The target is a cupin from Intrasporangiaceae.

Target sequence: MTEQTNHANHADHQDRADRADRADHPADHETVDLVAAGASLLEAARSQANGHASTLVVGGTAQRAVLMALTAGSALGEHDSPPAATFQVVTGSARLYAVDGPSWTVRTGEVVAIPSARHGVEALEDCVILLTVALA

Starting minibinder sequence: QSEEEIVKALENPEERKRLLRELLRAIAEGKPLSPETGDLIDFIKIYVPMDQSAFRKPKSDEEFERTFERMEEKIEELLRQ

Modelled complex:
Amino acid sequence: MTEQTNHANHADHQDRADRADRADHPADHETVDLVAAGASLLEAARSQANGHASTLVVGGTAQRAVLMALTAGSALGEHDSPPAATFQVVTGSARLYAVDGPSWTVRTGEVVAIPSARHGVEALEDCVILLTVALA
Amino acid sequence: QSEEEIVKALENPEERKRLLRELLRAIAEGKPLSPETGDLIDFIKIYVPMDQSAFRKPKSDEEFERTFERMEEKIEELLRQ
Repeated sequence: MTEQTNHANHADHQDRADRADRADHPADHETVDLVAAGASLLEAARSQANGHASTLVVGGTAQRAVLMALTAGSALGEHDSPPAATFQVVTGSARLYAVDGPSWTVRTGEVVAIPSARHGVEALEDCVILLTVALA
Repeated sequence: QSEEEIVKALENPEERKRLLRELLRAIAEGKPLSPETGDLIDFIKIYVPMDQSAFRKPKSDEEFERTFERMEEKIEELLRQ
């Protein structure tokens, strides 16, 4: 209970941590074991109705990195992706495709730039991906 | 759930509030997300500049409401762009 008491204290009120300078908070700079976190996310994804689960690894206002696990056969819906983004596979394999265009089979250890056209993702097997997005 | 479907739902202020409260309540209670809120939370993590604390169990009703208000504000900003 001590930790809950601490972040309910006056120190939490004095920090107007809703601004961009919160991105330099020490906890936001801890390393993440993507393989281990991904394995846990896969277990969580199996209990989700949509077959995927995610965790925010980098949560800046200009840059985001989201680790996502998808069960085999699960898909992310088609969307426009105007910001610069990368699609990296940590475990397993997935297909990234541009609508009415090319597709890429992305495997463990590989990364590709997400196309600016509408695109989607299909898990070819249980997989873990890291999405890195520039918002600004 | 396509990005277009998510954005359309978020453009309706009443539906946005309902979905955000459902999402945040599921987090607060440690319950699995519905398919709709599961796709929504992924969209928010990717596109809405909330920090990591927004996706943790809130420590009080006050923190819950602050997160809800902040998230709604950021989504409105995103949609105006």

All structures and outcomes described here were computed, and none was measured in an experiment.

The first variant combined E4D and M50Y. Glu4, in the binder's first helix, formed a salt bridge with target Arg118, while the loop residue Met50 hydrogen-bonded through its backbone to target Arg64. All told, the variant was predicted to bind more weakly, and the starting design remained the incumbent. Both interactions survived, and Tyr50 settled against target Leu56 and Arg64, but the binder shifted. It gained hydrogen bonds to target Arg64 and His79 while losing others to His52 and Val57, apparently a poor trade.

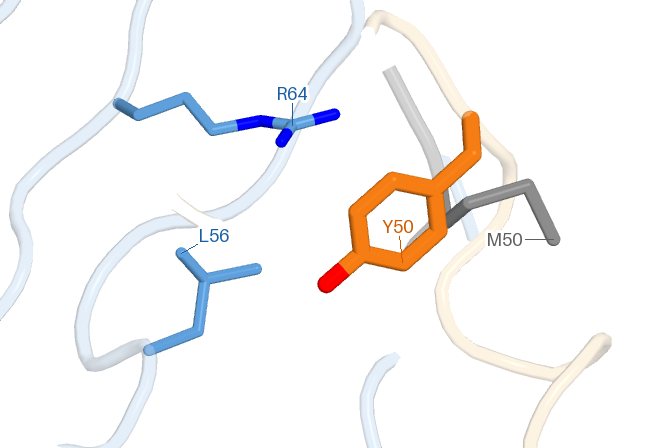
M50Y beside target Leu56 and Arg64, with the old side chain in gray, the new one in orange and target residues in blue. Dashes in these pictures mark polar contacts in a single prediction; the text goes by what most predictions agree on, which may be fewer bonds.

Next came E3I and D42Y. The binder's Glu3, in the first helix, rested against target His79. Its Asp42, in the third helix, hydrogen-bonded to target His52 and Ser54 and touched Met68. For predicted binding, the pair was highly detrimental. The binder could no longer be placed reliably on the target. Tyrosine may have been too bulky for the aspartate's polar niche, although E3I could also have contributed.

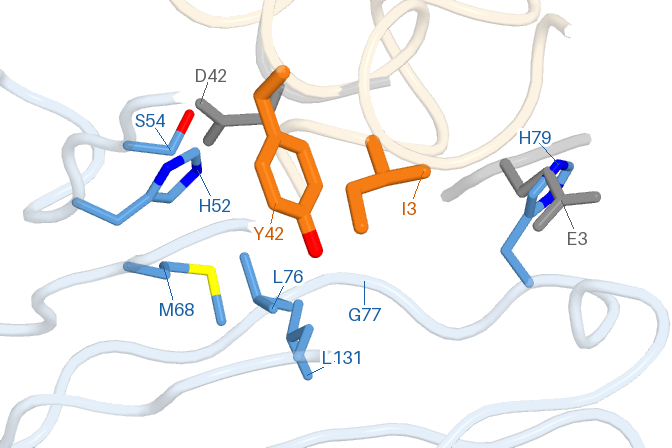
D42Y and E3I, with target residues including His52, Ser54, Met68 and His79.

I46K and D51H changed a third-helix isoleucine that nestled against target Val66 and Leu131, and a loop aspartate that formed a salt bridge with target Arg22. Given these edits, the binder was expected to bind far worse. No convincing complex emerged. Putting a charge against hydrophobic side chains is usually costly, which made Lys46 a suspect, but its effect could not be separated from that of His51.

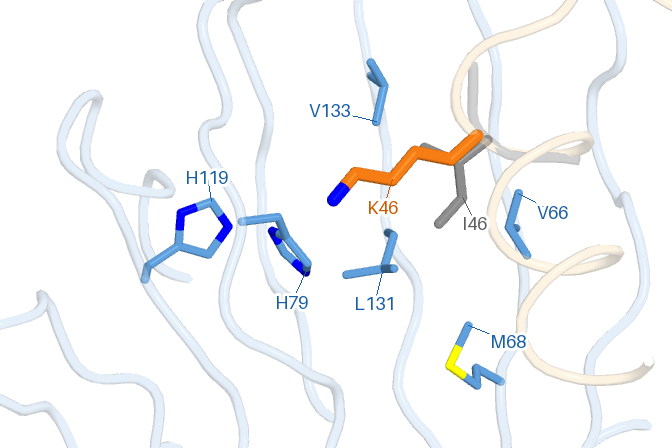
I46K overlaid on the incumbent's pose, near target Val66, Met68, Leu131 and Val133.

Let's talk about E4Y and M50W, which put aromatic rings in place of the binder's salt-bridge partner for target Arg118 and the methionine whose backbone bonded to target Arg64. Together they hurt predicted binding badly. The binding geometry became uncertain, perhaps because of the lost charge, the bulk of tryptophan, or both.

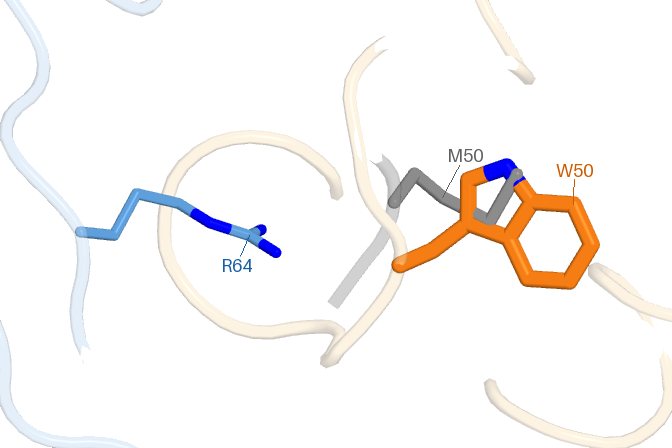
M50W next to target Arg64.

S2D altered a serine near the binder's N-terminus that only grazed target Glu78. The prediction flagged little or no change in affinity, so the edit was not kept. Asp2 leaned against target Gly77, a peripheral contact that seemed to add little.

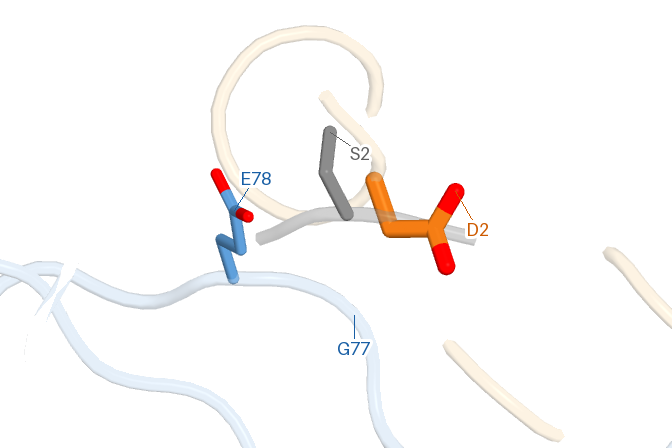
S2D with target Gly77 and Glu78.

D42A and I46K both fell in the binder's third helix, where Asp42 bonded to target His52 and Ser54, and Ile46 touched target Val66 and Leu131. This variant was predicted to lose a great deal of affinity. It had no well-defined position on the target. Alanine cannot make the aspartate's side-chain hydrogen bonds, and lysine is a poor match for a greasy patch, so either edit could have been responsible.

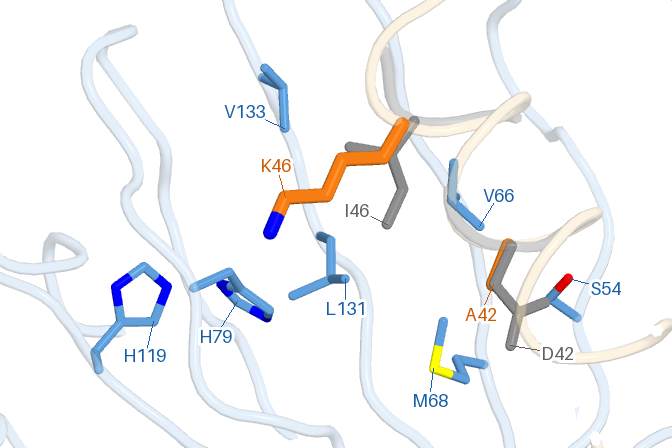
I46K and D42A overlaid on the incumbent's pose, near target Ser54, Val66, Met68 and Leu131.

P49Q replaced a proline that sat against target Thr61, in the loop after the binder's third helix. Overall, the variant bound far more weakly in the prediction. No trustworthy pose was found. Proline restricts the backbone, so it may have been holding its neighbors Val48 and Met50 in position to hydrogen-bond with target Arg64.

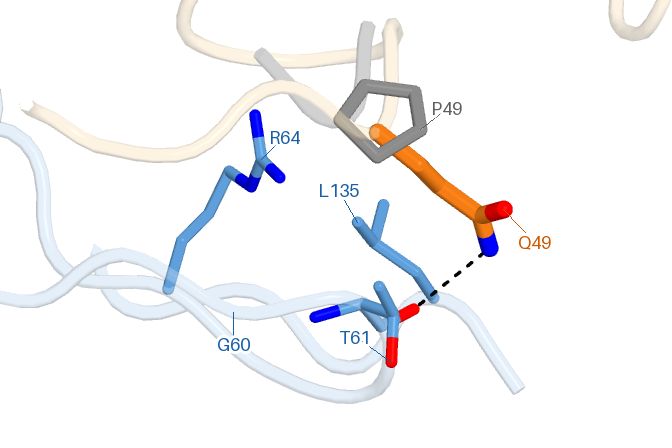
P49Q among target Gly60, Thr61, Arg64 and Leu135.

P35F and V48Y were tried together. The binder's Pro35, in the third helix, touched target Ala49, and its loop residue Val48 made a backbone hydrogen bond to target Arg64. For modelled binding, the combination was severely detrimental. The complex was too uncertain to read contacts from. Either large ring might have crowded the interface, or losing the proline might have altered the helix.

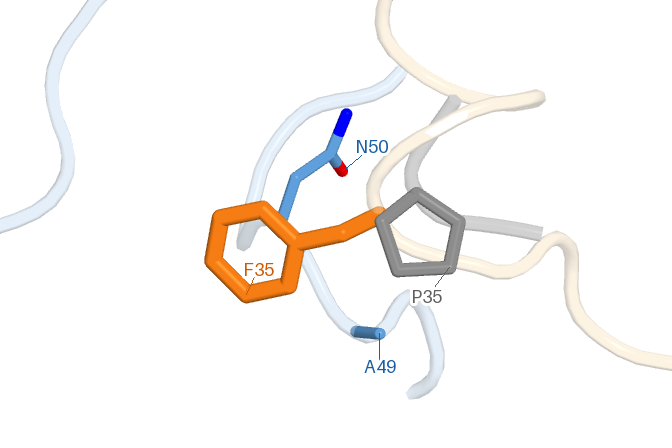
P35F beside target Ala49 and Asn50.

K45E reversed a charge in the binder's third helix. Lys45 hydrogen-bonded to the side chain and backbone of target Ser54, touched Val66, and reached Arg64 with its own backbone. With this edit, the binder was predicted to bind worse. Glu45 kept much of that network and added contacts with target Thr55 and Leu56, but the bond to the Ser54 backbone disappeared, as did the one between binder Asp39 and target His52. The new contacts apparently did not make up for those losses.

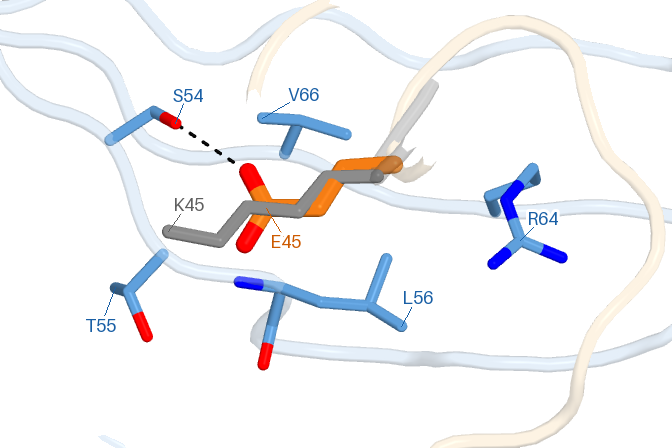
K45E with target Ser54, Thr55, Leu56, Arg64 and Val66.

Now consider L33F and Q52R, both in binder loops. Leu33 made a backbone hydrogen bond to target Gln48, while Gln52 bonded to the backbone of target Leu56 and Val57 and lay against Leu56. The edits helped predicted binding, and this variant became the incumbent. Phe33 kept the bond to target Gln48. Arg52 held on to target Leu56 and exchanged the Val57 bond for one to the backbone of target Ala27, which it also touched. Arginine's longer reach was a plausible explanation, though neither edit was tested alone.

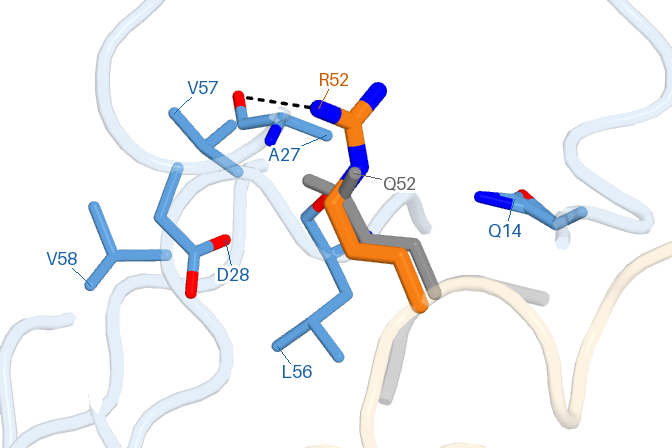
Q52R with target residues including Ala27, Asp28, Leu56 and Val57.

On that new background, K45M replaced the binder lysine that bonded to target Ser54 and, through its backbone, to Arg64. The prediction flagged a large affinity loss. Met45 kept the backbone bond and rested against target Thr55 and Val66, but the Ser54 bonds vanished. The binder shifted, and its Asp39 again let go of target His52. Together with K45E, this suggested that lysine's particular hydrogen bonds mattered more than extra packing.

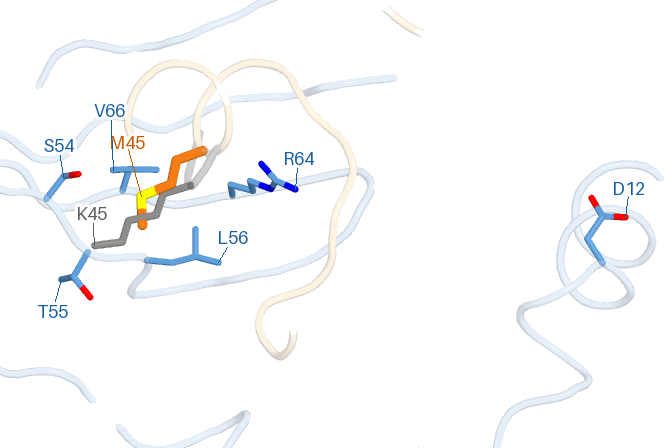
K45M near target Ser54, Thr55, Leu56, Arg64 and Val66.

E4R and F55K put positive charges at the binder's Glu4, which paired with target Arg118, and at its loop residue Phe55, which lay against target Leu56. The variant was expected to lose much of the incumbent's affinity. It could not be positioned with any certainty. Repulsion from target Arg118 and the loss of a hydrophobic contact were both reasonable explanations.

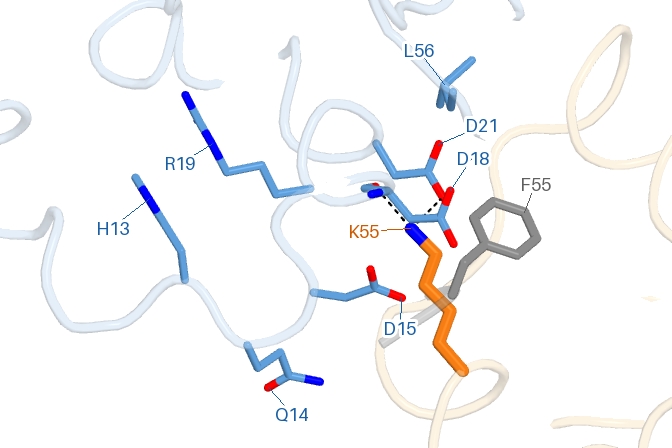
F55K with target Leu56 and N-terminal target residues including His13, Gln14 and Asp15.

D39P changed a residue in the binder's third helix that hydrogen-bonded to target Asn50 and His52. All told, the computed binding was far weaker. Pro39 made no lasting contact, and the binder moved, losing contacts with target Ala49, Glu78 and His79 too. Proline could not replace the carboxylate's bonds and probably strained the helix as well.

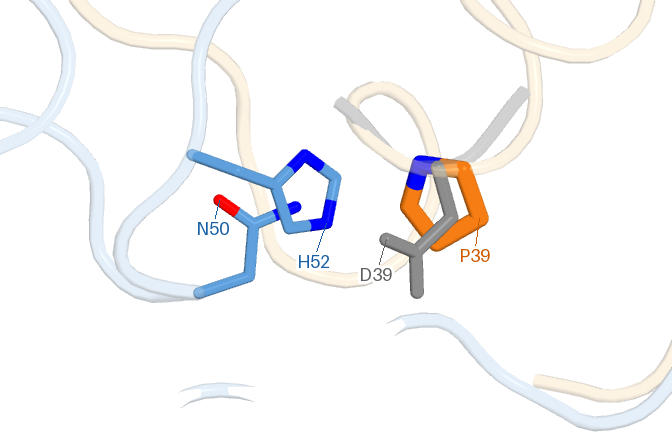
D39P beside target Asn50 and His52.

F55R changed only the binder phenylalanine that covered target Leu56. For predicted binding, it was strongly detrimental. No dependable arrangement of the two proteins emerged. With no second edit to share the blame, the result suggested that this position needed a hydrophobic partner for the leucine and tolerated a positive charge poorly.

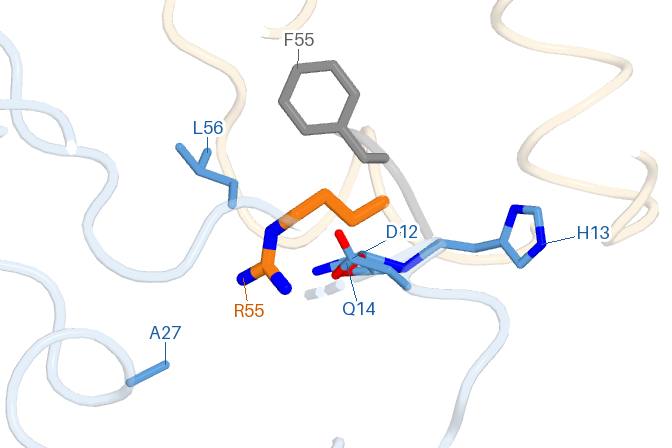
F55R overlaid on the incumbent's pose, near target His13, Gln14, Ala27 and Leu56.

D51A and F55T shortened two side chains in the same binder loop. In the incumbent, Asp51 touched target His25 and Phe55 touched target Leu56. Given both edits, the binder was expected to bind much worse. Its placement was again unclear. Threonine offers far less hydrophobic surface than phenylalanine, which fit the lesson of F55R, although Ala51 may have played a part.

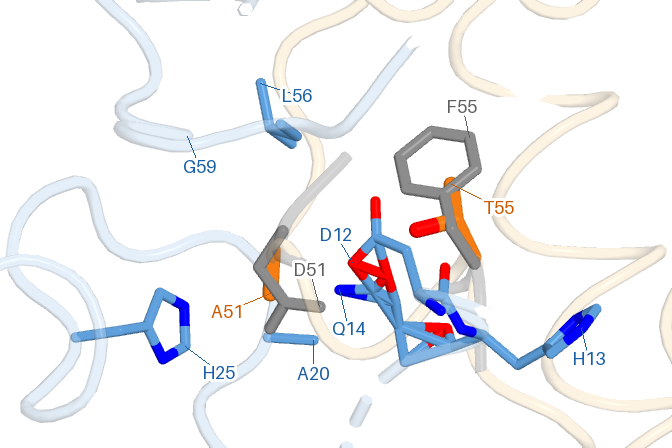
D51A and F55T overlaid on the incumbent's pose, near target His25, Leu56 and Gly59.

Let's turn to D42Q and R70I. The binder's Asp42 bonded to target His52 and Ser54, whereas its Arg70, in the fourth helix, had no consistent target contact. The pair hurt modelled binding severely, leaving no credible pose. Every replacement of Asp42 had fared this way, hinting that a short, charged side chain suited the site, but each had come with a second edit.

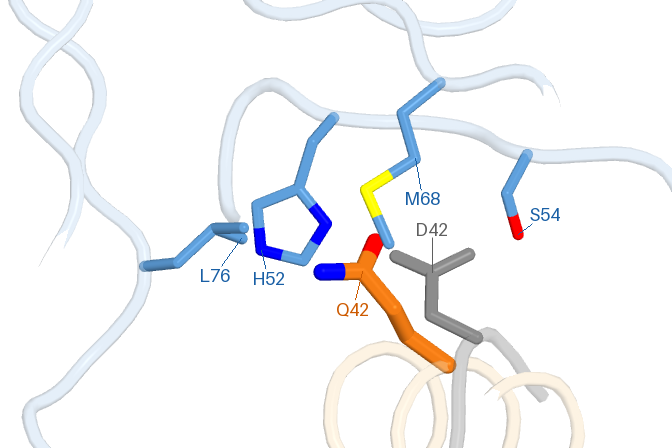
D42Q among target His52, Ser54, Met68 and Leu76.

D51P put a proline in place of the binder loop aspartate that rested on target His25. The prediction flagged an affinity gain, and the variant became the incumbent. Pro51 only brushed target Leu56 and Gly59, so the contacts did not explain the improvement. Proline may have stiffened the loop in a shape suited to binding, something the earlier histidine and alanine would not have done.

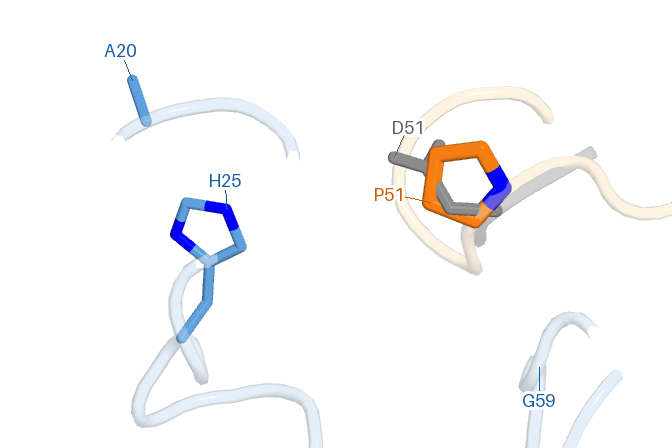
D51P with target Ala20, His25 and Gly59.

E3F revisited the binder's first helix. Glu3 lay against target His79 and hydrogen-bonded to the backbones of Glu78 and Asp80, though it also sat near Asp80's negative charge. The variant was predicted to lose affinity and was set aside. Phe3 still touched target His79 and found a backbone bond to Leu76, but the original hydrogen bonds were gone, and binder Ile46 lost contact with target Val133. Those losses seemed to outweigh both the relief of charge repulsion and a new salt bridge between binder Arg52 and target Asp28.

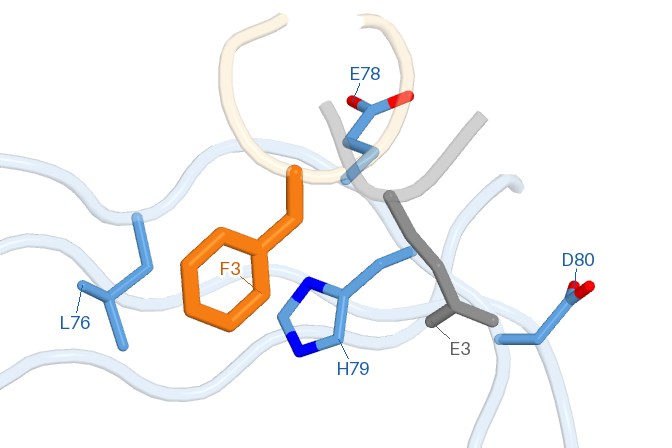
E3F with target Leu76, Glu78, His79 and Asp80.

The best design overall carried L33F, D51P and Q52R. It was predicted to bind far better than the starting design, and its interface was modelled with confidence.

Final sequence: QSEEEIVKALENPEERKRLLRELLRAIAEGKPFSPETGDLIDFIKIYVPMPRSAFRKPKSDEEFERTFERMEEKIEELLRQ

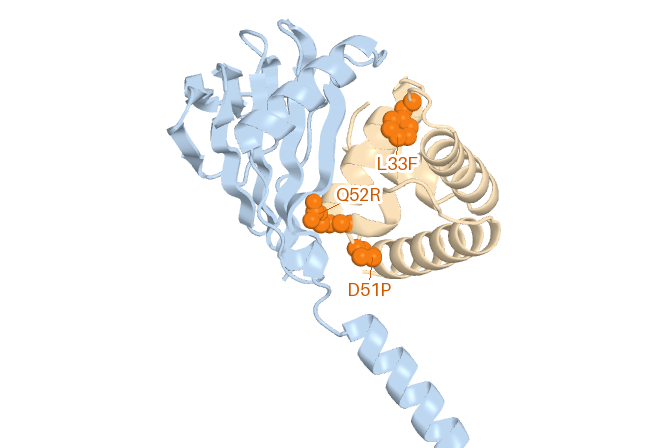
The whole final complex, with the target in pale blue, the binder in pale orange and the side chains that differ from the start as orange spheres.

Against this cupin, the predictions favored a binder whose third helix combined precise polar contacts with a hydrophobic anchor. That meant aspartates at 39 and 42 for target Asn50, His52 and Ser54, lysine at 45 for target Ser54, and isoleucine at 46 for target Val66, Leu131 and Val133. The evidence for positions 42 and 46 came only from paired edits. In the first helix, glutamate was preferred to phenylalanine at 3, and paired edits tentatively supported keeping Glu4 opposite target Arg118.

In the loop after the third helix, the predictions favored prolines at 49 and 51, alongside the backbone bonds from binder Val48 and Met50 to target Arg64, and a hydrophobic Phe55 against target Leu56. They also favored a long hydrogen-bond donor, arginine, at 52, at least in company with Phe33. The changes to avoid were charges at the hydrophobic contacts, proline at 39, bulky rings in place of well-fitted residues, and extra packing bought at the cost of the hydrogen bonds around target His52 and Ser54.